Substitutions in a helical minibinder against POP5

POP5 is a protein subunit of ribonucleases P and MRP, enzymes that process RNA. The target here came from the legume order Fabales.

Target sequence: MVGFKNRYMVMEVFLNPNRDQVAVAPIILTRSNVTAAIKDSILLNFGECGLGSALGAFQVKYVNSDTNLCVIRTSREDHQKVWCAITMITNIASYPVIFNMLDLSGSIKACKTAALKCEESKFEQFKLLLGDRLSPDDTKRMNKNIENIKILEH

Starting sequence of the 93-residue binder: QREAERRLERFLDRMVDFFLDLLEDLEENFGEGGSIEELIEEFAEIIEAFQEIFREFFRENGGEDENIQAIAFEQRREILREFRKVLRRMRRR

Co-folded model of the target and the binder:
């Protein structure tokens, strides 16, 4: 891992399980709003210099809005700063969240393996949660997201 | 359920005290000219440890009960806000 110039973080996002669901619909995570939240957190906690140094390699490579799994790339040199900024996020667009890291890898191959394992587990949980309400469109979307992980590149 | 909530509260109290003490020690030790990069690295390790321990506790104790999950969710966010305050104070030095 030390020899790789990038770091890949597989993250899960927990949305507020109960307290805000009655009053406000849960946010739908996208690469756009996750990217904005992370950039804002880097700026807030590490200043413009911290954000500027991180931007070159920083990319949210994958977001699944059904499982709330994310894959985020950063440089080896910036990964701890970016990790700190992500873990300290408490809201995305005013909706309460918590980020957890599930895997840190130096190679995209290891990252994809970890992300696939996580998504397969979460997809099974999603199927159990929905039961008969699981639509063919839900299954198609989930399978498409799994294929999108397989084709991820550096 | 009441026992699970008391275990969660005791866990959170111990974790808050433990990690805040570590952050205070970190802040004191690096105030004498430590590099900002070393400070960030040490801070990141503390946060990583907190997140791993908390996630494990939550999985073992809170996965069955929505009320416990909601309490743990909000308390974790409050602790993370305290971590942010400490980081920002240390960065400005």
């Amino acid at each position: 891992m030390v020899g790789f110039k990038n770091r890949y973080m597989v993250m899960e996002v927990f949305l507020n399980p109960n307290r805000d669901q009655v009053a406000v619909a849960p946010i739908i995570l996208t690469r756009s709003n996750v990217t904005a939240a992370i950039k804002d957190s880097i700026l807030l906690n590490f200043g413009e210099c911290g954000l500027g140094s991180a931007l070159g390699a920083f990319q949210v490579k994958y977001v699944n809005s059904d499982t709330n799994l994310c894959v985020i790339r950063t440089s080896r040199e910036d990964h701890q700063k970016v990790w700190c900024a992500i873990t300290m996020i408490t809201n995305i667009a005013s909706y309460p969240v918590i980020f957890n890291m599930l895997d840190l890898s130096g190679s995209i191959k290891a990252c994809k393996t970890a992300a696939l394992k996580c998504e397969e587990s979460k997809f099974e949980q999603f199927k159990l949660l929905l039961g008969d309400r699981l639509s063919p469109d839900d299954t198609k979307r989930m399978n498409k997201n799994i294929e999108n992980i397989k084709i991820l590149e550096h | 359920q009441r026992e699970a909530e008391r275990r969660l509260e005791r866990f959170l109290d111990r974790m808050v005290d433990f990690f805040l003490d570590l952050l205070e020690d970190l802040e004191e030790n690096f105030g004498e000219g430590g590099s900002i990069e070393e400070l960030i690295e040490e801070f990141a390790e503390i946060i990583e440890a907190f997140q791993e321990i908390f996630r494990e506790f939550f999985r073992e104790n809170g996965g069955e009960d929505e009320n416990i999950q909601a309490i743990a969710f909000e308390q974790r966010r409050e602790i993370l806000r305290e971590f942010r305050k400490v980081l920002r104070r240390m960065r400005r030095r």

The site spanned a helical patch of the target, including N45, F46, W83, C84 and M88, and neighboring strands and loops bearing F14, P17, I98 and N100. The binder covered it with its second and third helices. All structures were models, and the effects on binding are computed estimates that no experiment has tested. Each trial altered the reference, meaning the best design up to that point, and was compared with it.

The first trial combined R81L and L87I on the binder's third helix. R81 had only grazed the target's T90, whereas L87 had packed against its N45, F46 and M88. The variant ranked far worse and was dropped. It had no reliable bound model. Branching close to the backbone may have spoiled the fit at 87, but the substitutions were not tested separately.

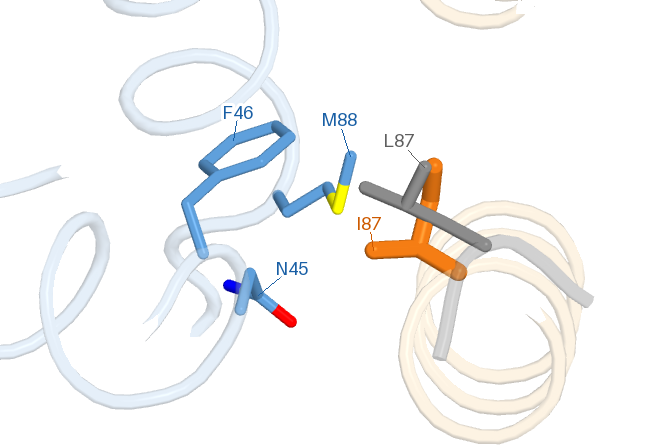
L87I beside the target's N45, F46 and M88, with the old side chain gray, the new one orange and target residues blue. In every panel, a dashed line is a polar contact in that particular model; the text goes by what most predictions agree on, which may be fewer bonds.

The second trial made F43L, F73Y and L87N. On the second helix, F43 had rested on the target's M88, a contact shared with L87, while F73 on the third helix had lain among the target's F14 to P17 and P96 to I98. Predicted affinity fell steeply, and the start remained the reference. No dependable placement emerged. Shrinking one nonpolar contact and adding polarity to the others could each have contributed.

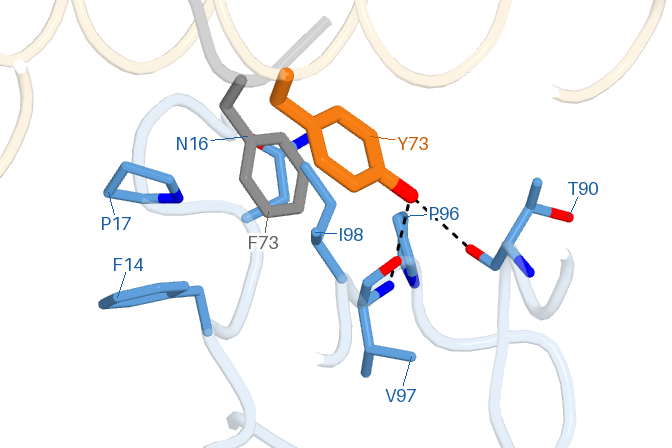
F73Y among the target's F14, N16, P17, T90, P96, V97 and I98.

The third trial introduced F73Q alone, replacing the ring in that same strand and loop patch. This design ranked far worse, could not be positioned with confidence and was discarded. A flexible polar amide was probably a poor replacement for a broad hydrophobic face among proline, valine and isoleucine side chains.

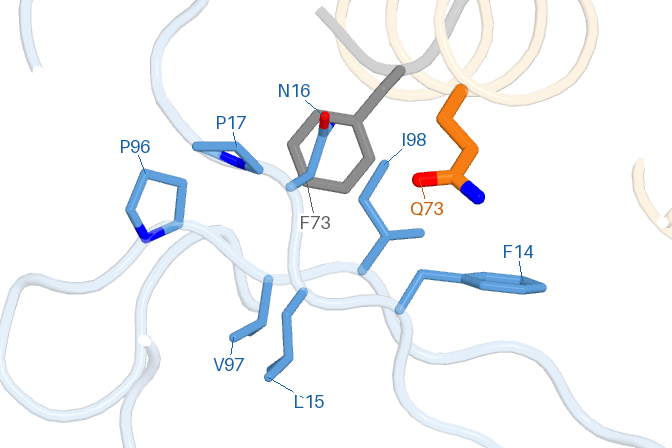
F73Q with the target's F14 to P17 and P96 to I98.

The fourth trial joined F73W with E74L and R77Q. Beside the F73 contact, E74 had brushed the target's N16, and R77 had packed on its T90, P96 and I98 while hydrogen bonding to N91 and the T90 backbone. Predicted affinity dropped sharply, so none was kept. The binding mode was again uncertain. Tryptophan may have been too bulky, though its effect could not be separated from the others.

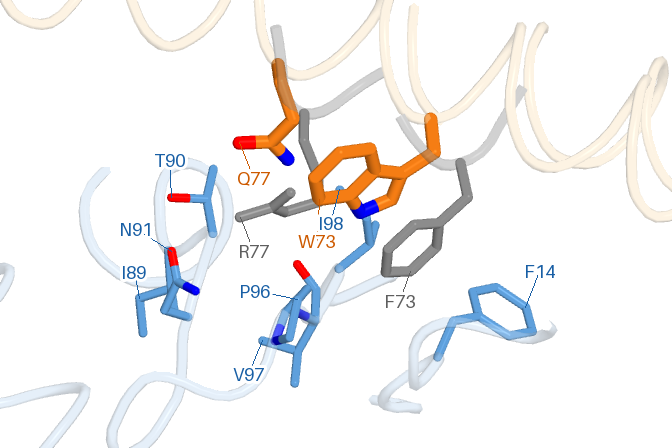
F73W and R77Q, laid onto the earlier design's pose, near the target's F14, T90, N91, P96 and I98.

In the fifth trial, R91K changed a third-helix arginine that had packed on the target's N45 and F46 and hydrogen bonded to the N45 backbone. The variant ranked worse and was set aside. Its placement was unreliable, but since lysine preserved the charge, the reach and flat, hydrogen-bonding guanidinium group of arginine probably mattered.

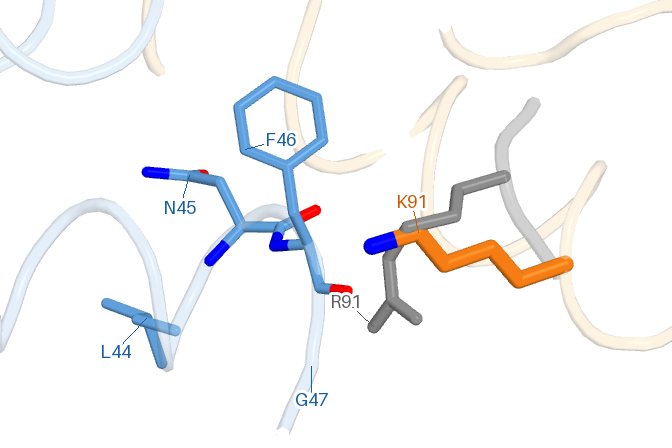
R91K, laid onto the earlier design's pose, beside the target's L44, N45, F46 and G47.

The sixth trial made A44L on the second helix, where alanine had scarcely reached the target's Q80 and C84. Predicted affinity rose, and this design became the reference. Leucine packed against both of those residues and W83, and the binder's Q51 gained contact with the target's N100. The larger nonpolar side chain apparently filled space that the methyl group had left open.

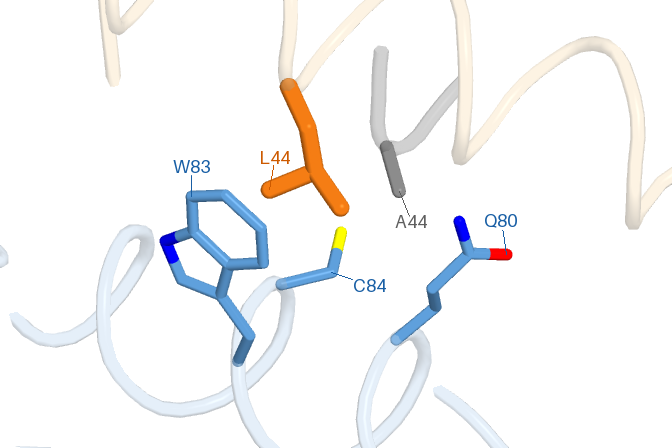
A44L facing the target's Q80, W83 and C84.

The seventh trial paired R77V with L80I on the third helix. R77 had supplied hydrogen bonds and packing around the target's T90, and L80 had rested on its T87. The pair ranked far better and was carried forward. V77 only skimmed T90, while I80 packed on M88 and T90. The arginine's hydrogen bonds were thus dispensable in this combination. Compact hydrophobic residues may have seated the helix better or avoided the cost of burying a charge, but neither could be credited alone.

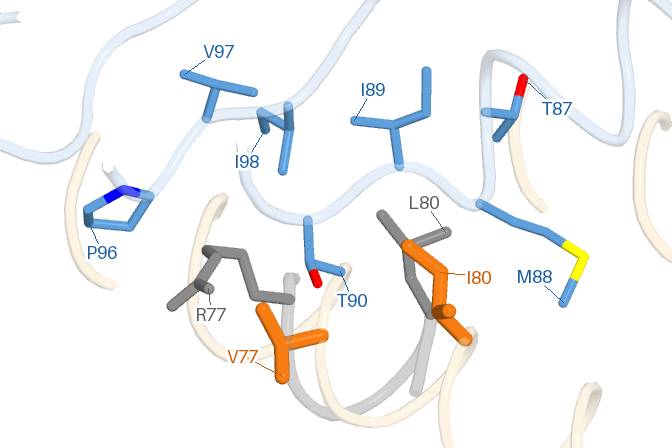
R77V and L80I near the target's T87 to T90 and P96 to I98.

The eighth trial tested A72Y at a third-helix position with no persistent target contact. Predicted affinity was essentially unchanged, and the reference stood. Tyrosine packed on the target's F14 and I98 and hydrogen bonded to N100, and the binder's L87 picked up contact with M88. Why these additions brought no gain was unclear.

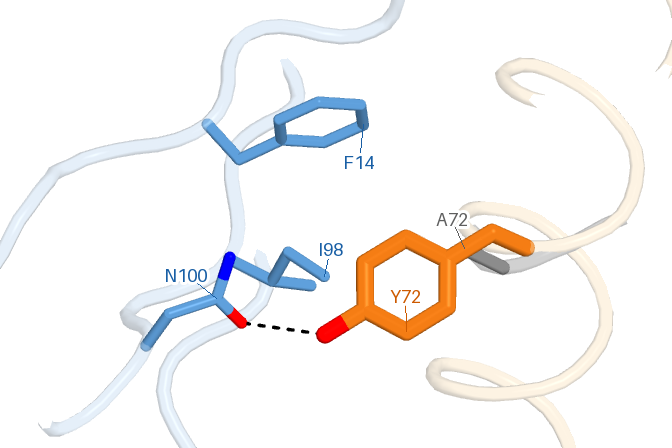
A72Y beside the target's F14, I98 and N100.

In the ninth trial, L44F replaced the binder leucine lying against the target's Q80, W83 and C84. The design ranked far worse, and leucine stayed. Phenylalanine held only W83, and contacts elsewhere disappeared, including binder F73 with target F14 and binder R84 with target M88. The space that accommodated leucine seemed too tight for a rigid ring, which may have displaced the binder.

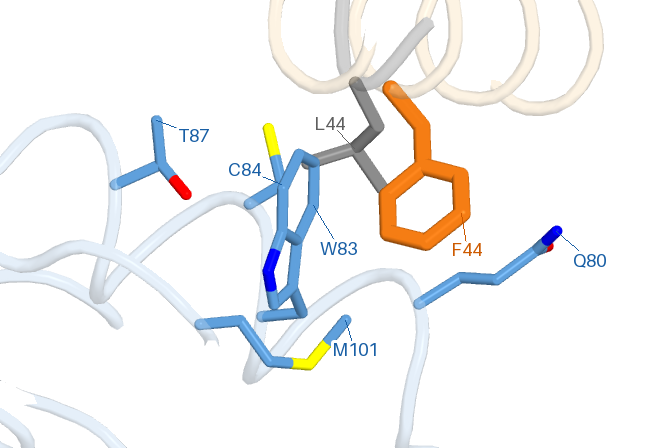
L44F with the target's Q80, W83, C84, T87 and M101.

The tenth trial combined L44I, R84Q and L87Y. Besides the L44 packing, the reference had R84 lying on the target's M88 and bonding to its backbone, and L87 against its N45 and F46. A large fall in predicted affinity left the reference in place. I44 missed the target's C84, Q84 bonded to N45 instead of M88, and Y87 retained only F46. Some contacts formed elsewhere and others vanished, suggesting a shifted interface with no single identifiable cause.

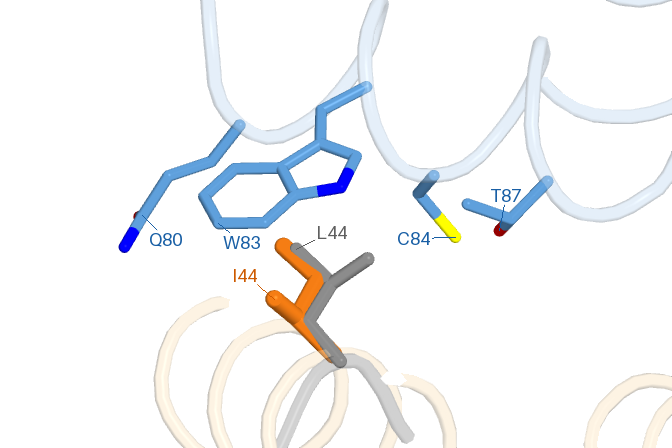
L44I near the target's Q80, W83, C84 and T87.

The eleventh trial made Q51R, changing a second-helix glutamine that packed on the target's N100. It ranked about level with the reference and was not adopted. Arginine kept that packing and added a hydrogen bond to the target's M101 backbone, but binder F73 lost contact with F14. The gain and loss may have offset each other.

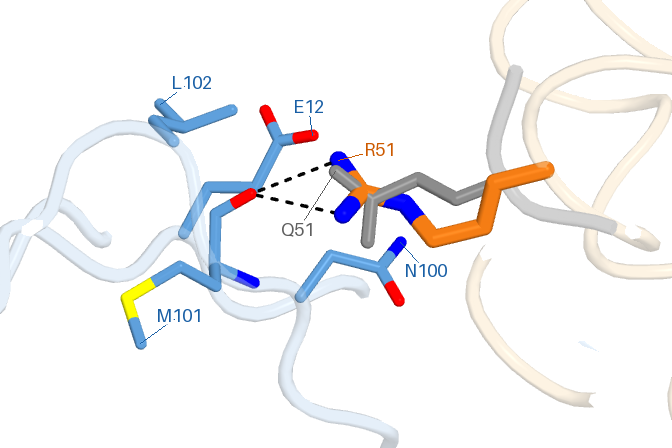
Q51R beside the target's E12, N100, M101 and L102.

The twelfth trial introduced F73V where the ring had contacted the target's F14, L15, N16, V97 and I98. Predicted affinity fell, and phenylalanine was retained. Valine packed on P17 and N18 instead, while binder I80 lost T90 and binder R84 lost M88. Together with the glutamine result, this suggested that the patch needed a side chain both nonpolar and large enough to span it.

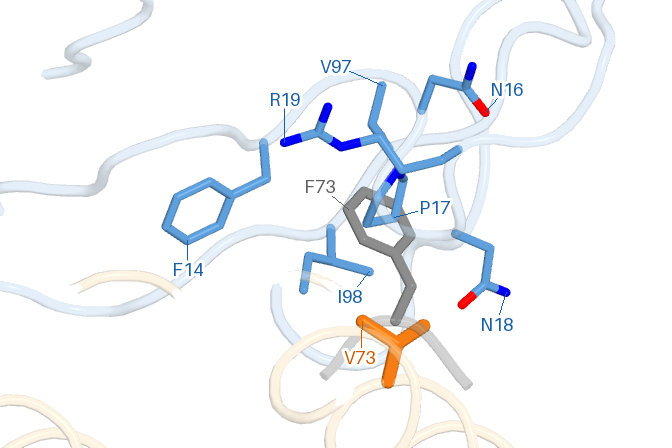
F73V among the target's F14, N16 to R19, V97 and I98.

The thirteenth trial brought together E37D, E48Q and A72Y. Neither E37 nor A72 had touched the target consistently, while E48 on the second helix had packed on its W83. The combination ranked better and became the reference. D37 lightly touched the target's K81, Q48 contacted W83 and M101, and Y72 packed on F14, I98 and N100, hydrogen bonding to the last. Binder F54 also reached F14, and L87 traded N45 for M88. Since A72Y alone had made no difference, the gain probably required one or both partners, perhaps because a neutral amide at 48 suited its nonpolar neighbors better than a carboxylate.

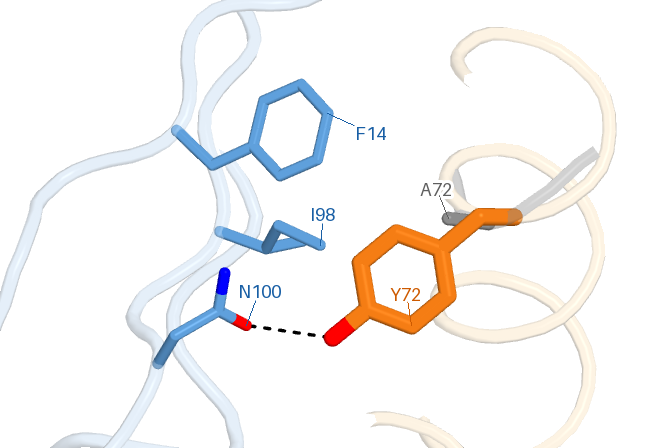
A72Y against the target's F14, I98 and N100.

In the fourteenth trial, A70Q lengthened a third-helix residue that had just brushed the target's P17. Predicted affinity held steady, and alanine remained. Glutamine made only glancing contact with P17 and N18, as might be expected at the rim of the interface.

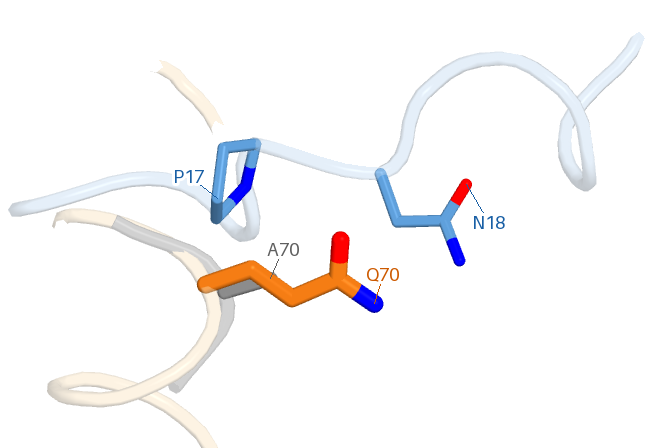
A70Q near the target's P17 and N18.

The fifteenth trial combined Q51R, E64L and K85N. Q51 now packed on the target's N100 and bonded to its M101 backbone, whereas E64 in a loop and K85 on the third helix had no lasting target contacts. The variant ranked worse and was rejected. R51 kept N100 and formed a salt bridge with the target's E12 but gave up the backbone bond. Binder Q48, F54 and F83 lost M101, F14 and C84, respectively. Q51R had been neutral on an earlier reference, so the loss could reflect either its new surroundings or indirect effects of L64 and N85, which stayed clear of the target.

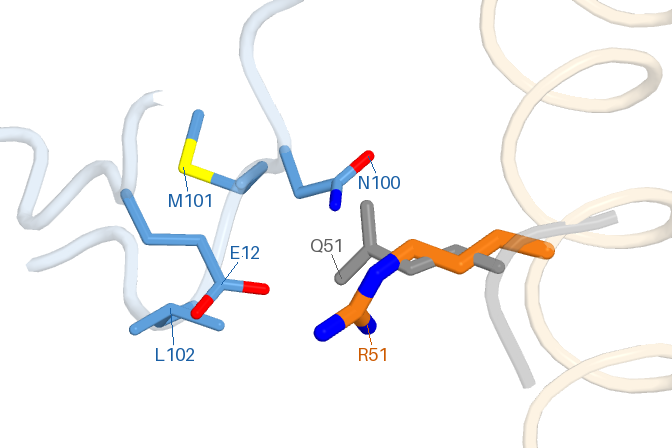
Q51R with the target's E12, N100, M101 and L102.

The sixteenth trial made E66Q near the start of the third helix, where glutamate had grazed the target's P17 and R19. The ranking hardly moved, and the reference was kept. Glutamine still skimmed P17, and binder L87 regained N45. Any attraction between the glutamate and R19 apparently contributed little.

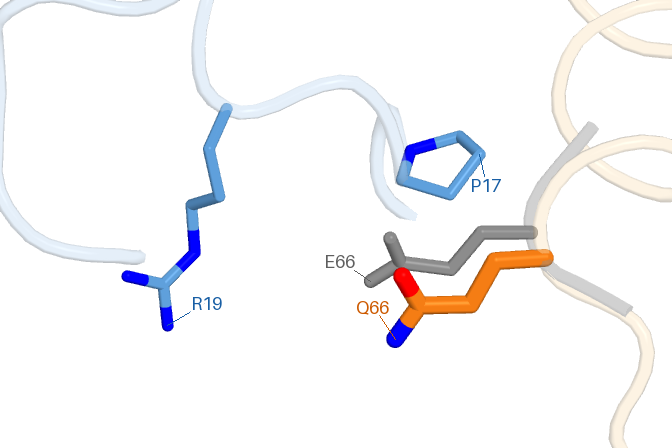
E66Q beside the target's P17 and R19.

The seventeenth trial joined F43L, E74Q and V77I. F43 had packed on the target's C84, T87 and M88, E74 had made no stable contact, and V77 had lightly touched T90 and I98. Predicted affinity declined, and none was carried forward. L43 merely brushed C84 and M88, Q74 remained out of contact, and I77 grazed T90. Amid other shifts, binder L87 lost M88. Thinner packing at 43 was a plausible cause, though not an isolated one.

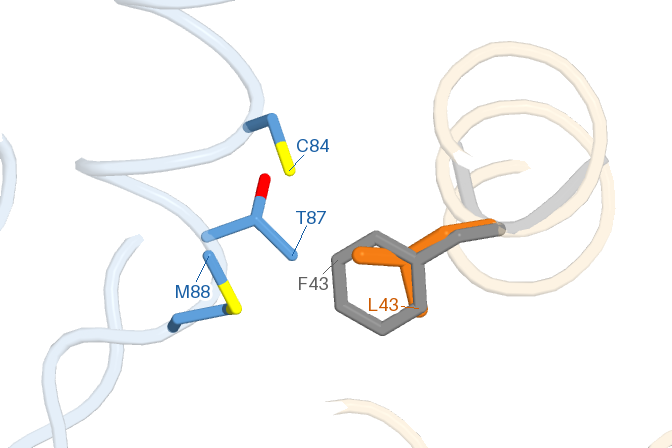
F43L facing the target's C84, T87 and M88.

The eighteenth trial made E41H, Y72E and F83G. E41 had barely reached the target's Q80, Y72 had covered its F14, I98 and N100, and F83 on the third helix had packed on its C84 and M88. The design ranked far worse, leaving the reference unchanged. H41 hydrogen bonded to Q80, but E72 kept only F14 and G83 scarcely touched M88. The loss of aromatic packing, a charge beside nonpolar residues and a helix-weakening glycine could all have contributed.

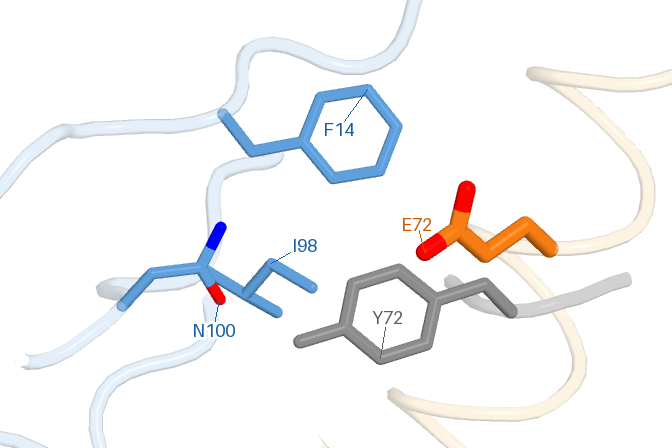
Y72E near the target's F14, I98 and N100.

The best design was that of the thirteenth trial, carrying E37D, A44L, E48Q, A72Y, R77V and L80I. It ranked far better than the start, and its interface was modeled with confidence.

Final sequence: QREAERRLERFLDRMVDFFLDLLEDLEENFGEGGSIDELIEEFLEIIQAFQEIFREFFRENGGEDENIQAIYFEQRVEIIREFRKVLRRMRRR

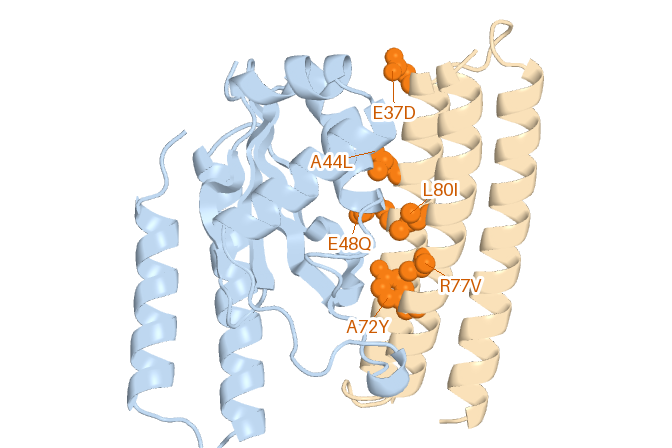
The final complex, with the target pale blue, the binder pale orange and side chains that differ from the start as orange spheres.

Overall, the predictions favored well-fitted nonpolar side chains across both parts of the site. The clearest preferences were binder F73 against the target's P17, V97 and I98, L44 against its W83 and C84, and R91 at its N45 backbone. Binder F43, F83, R84 and L87 gathered around the target's M88, although their support came only from contacts and combined substitutions. V77 and I80 were favored together near the target's T90, and Y72 on its strands was favored in company with D37 and Q48.

The predictions argued against a small or polar residue at binder position 73, a phenylalanine at 44 and a lysine at 91. Substitutions at the rim, at 66 and 70, offered little, and an added hydrogen bond or salt bridge did not reliably raise predicted affinity, particularly when packing was lost elsewhere.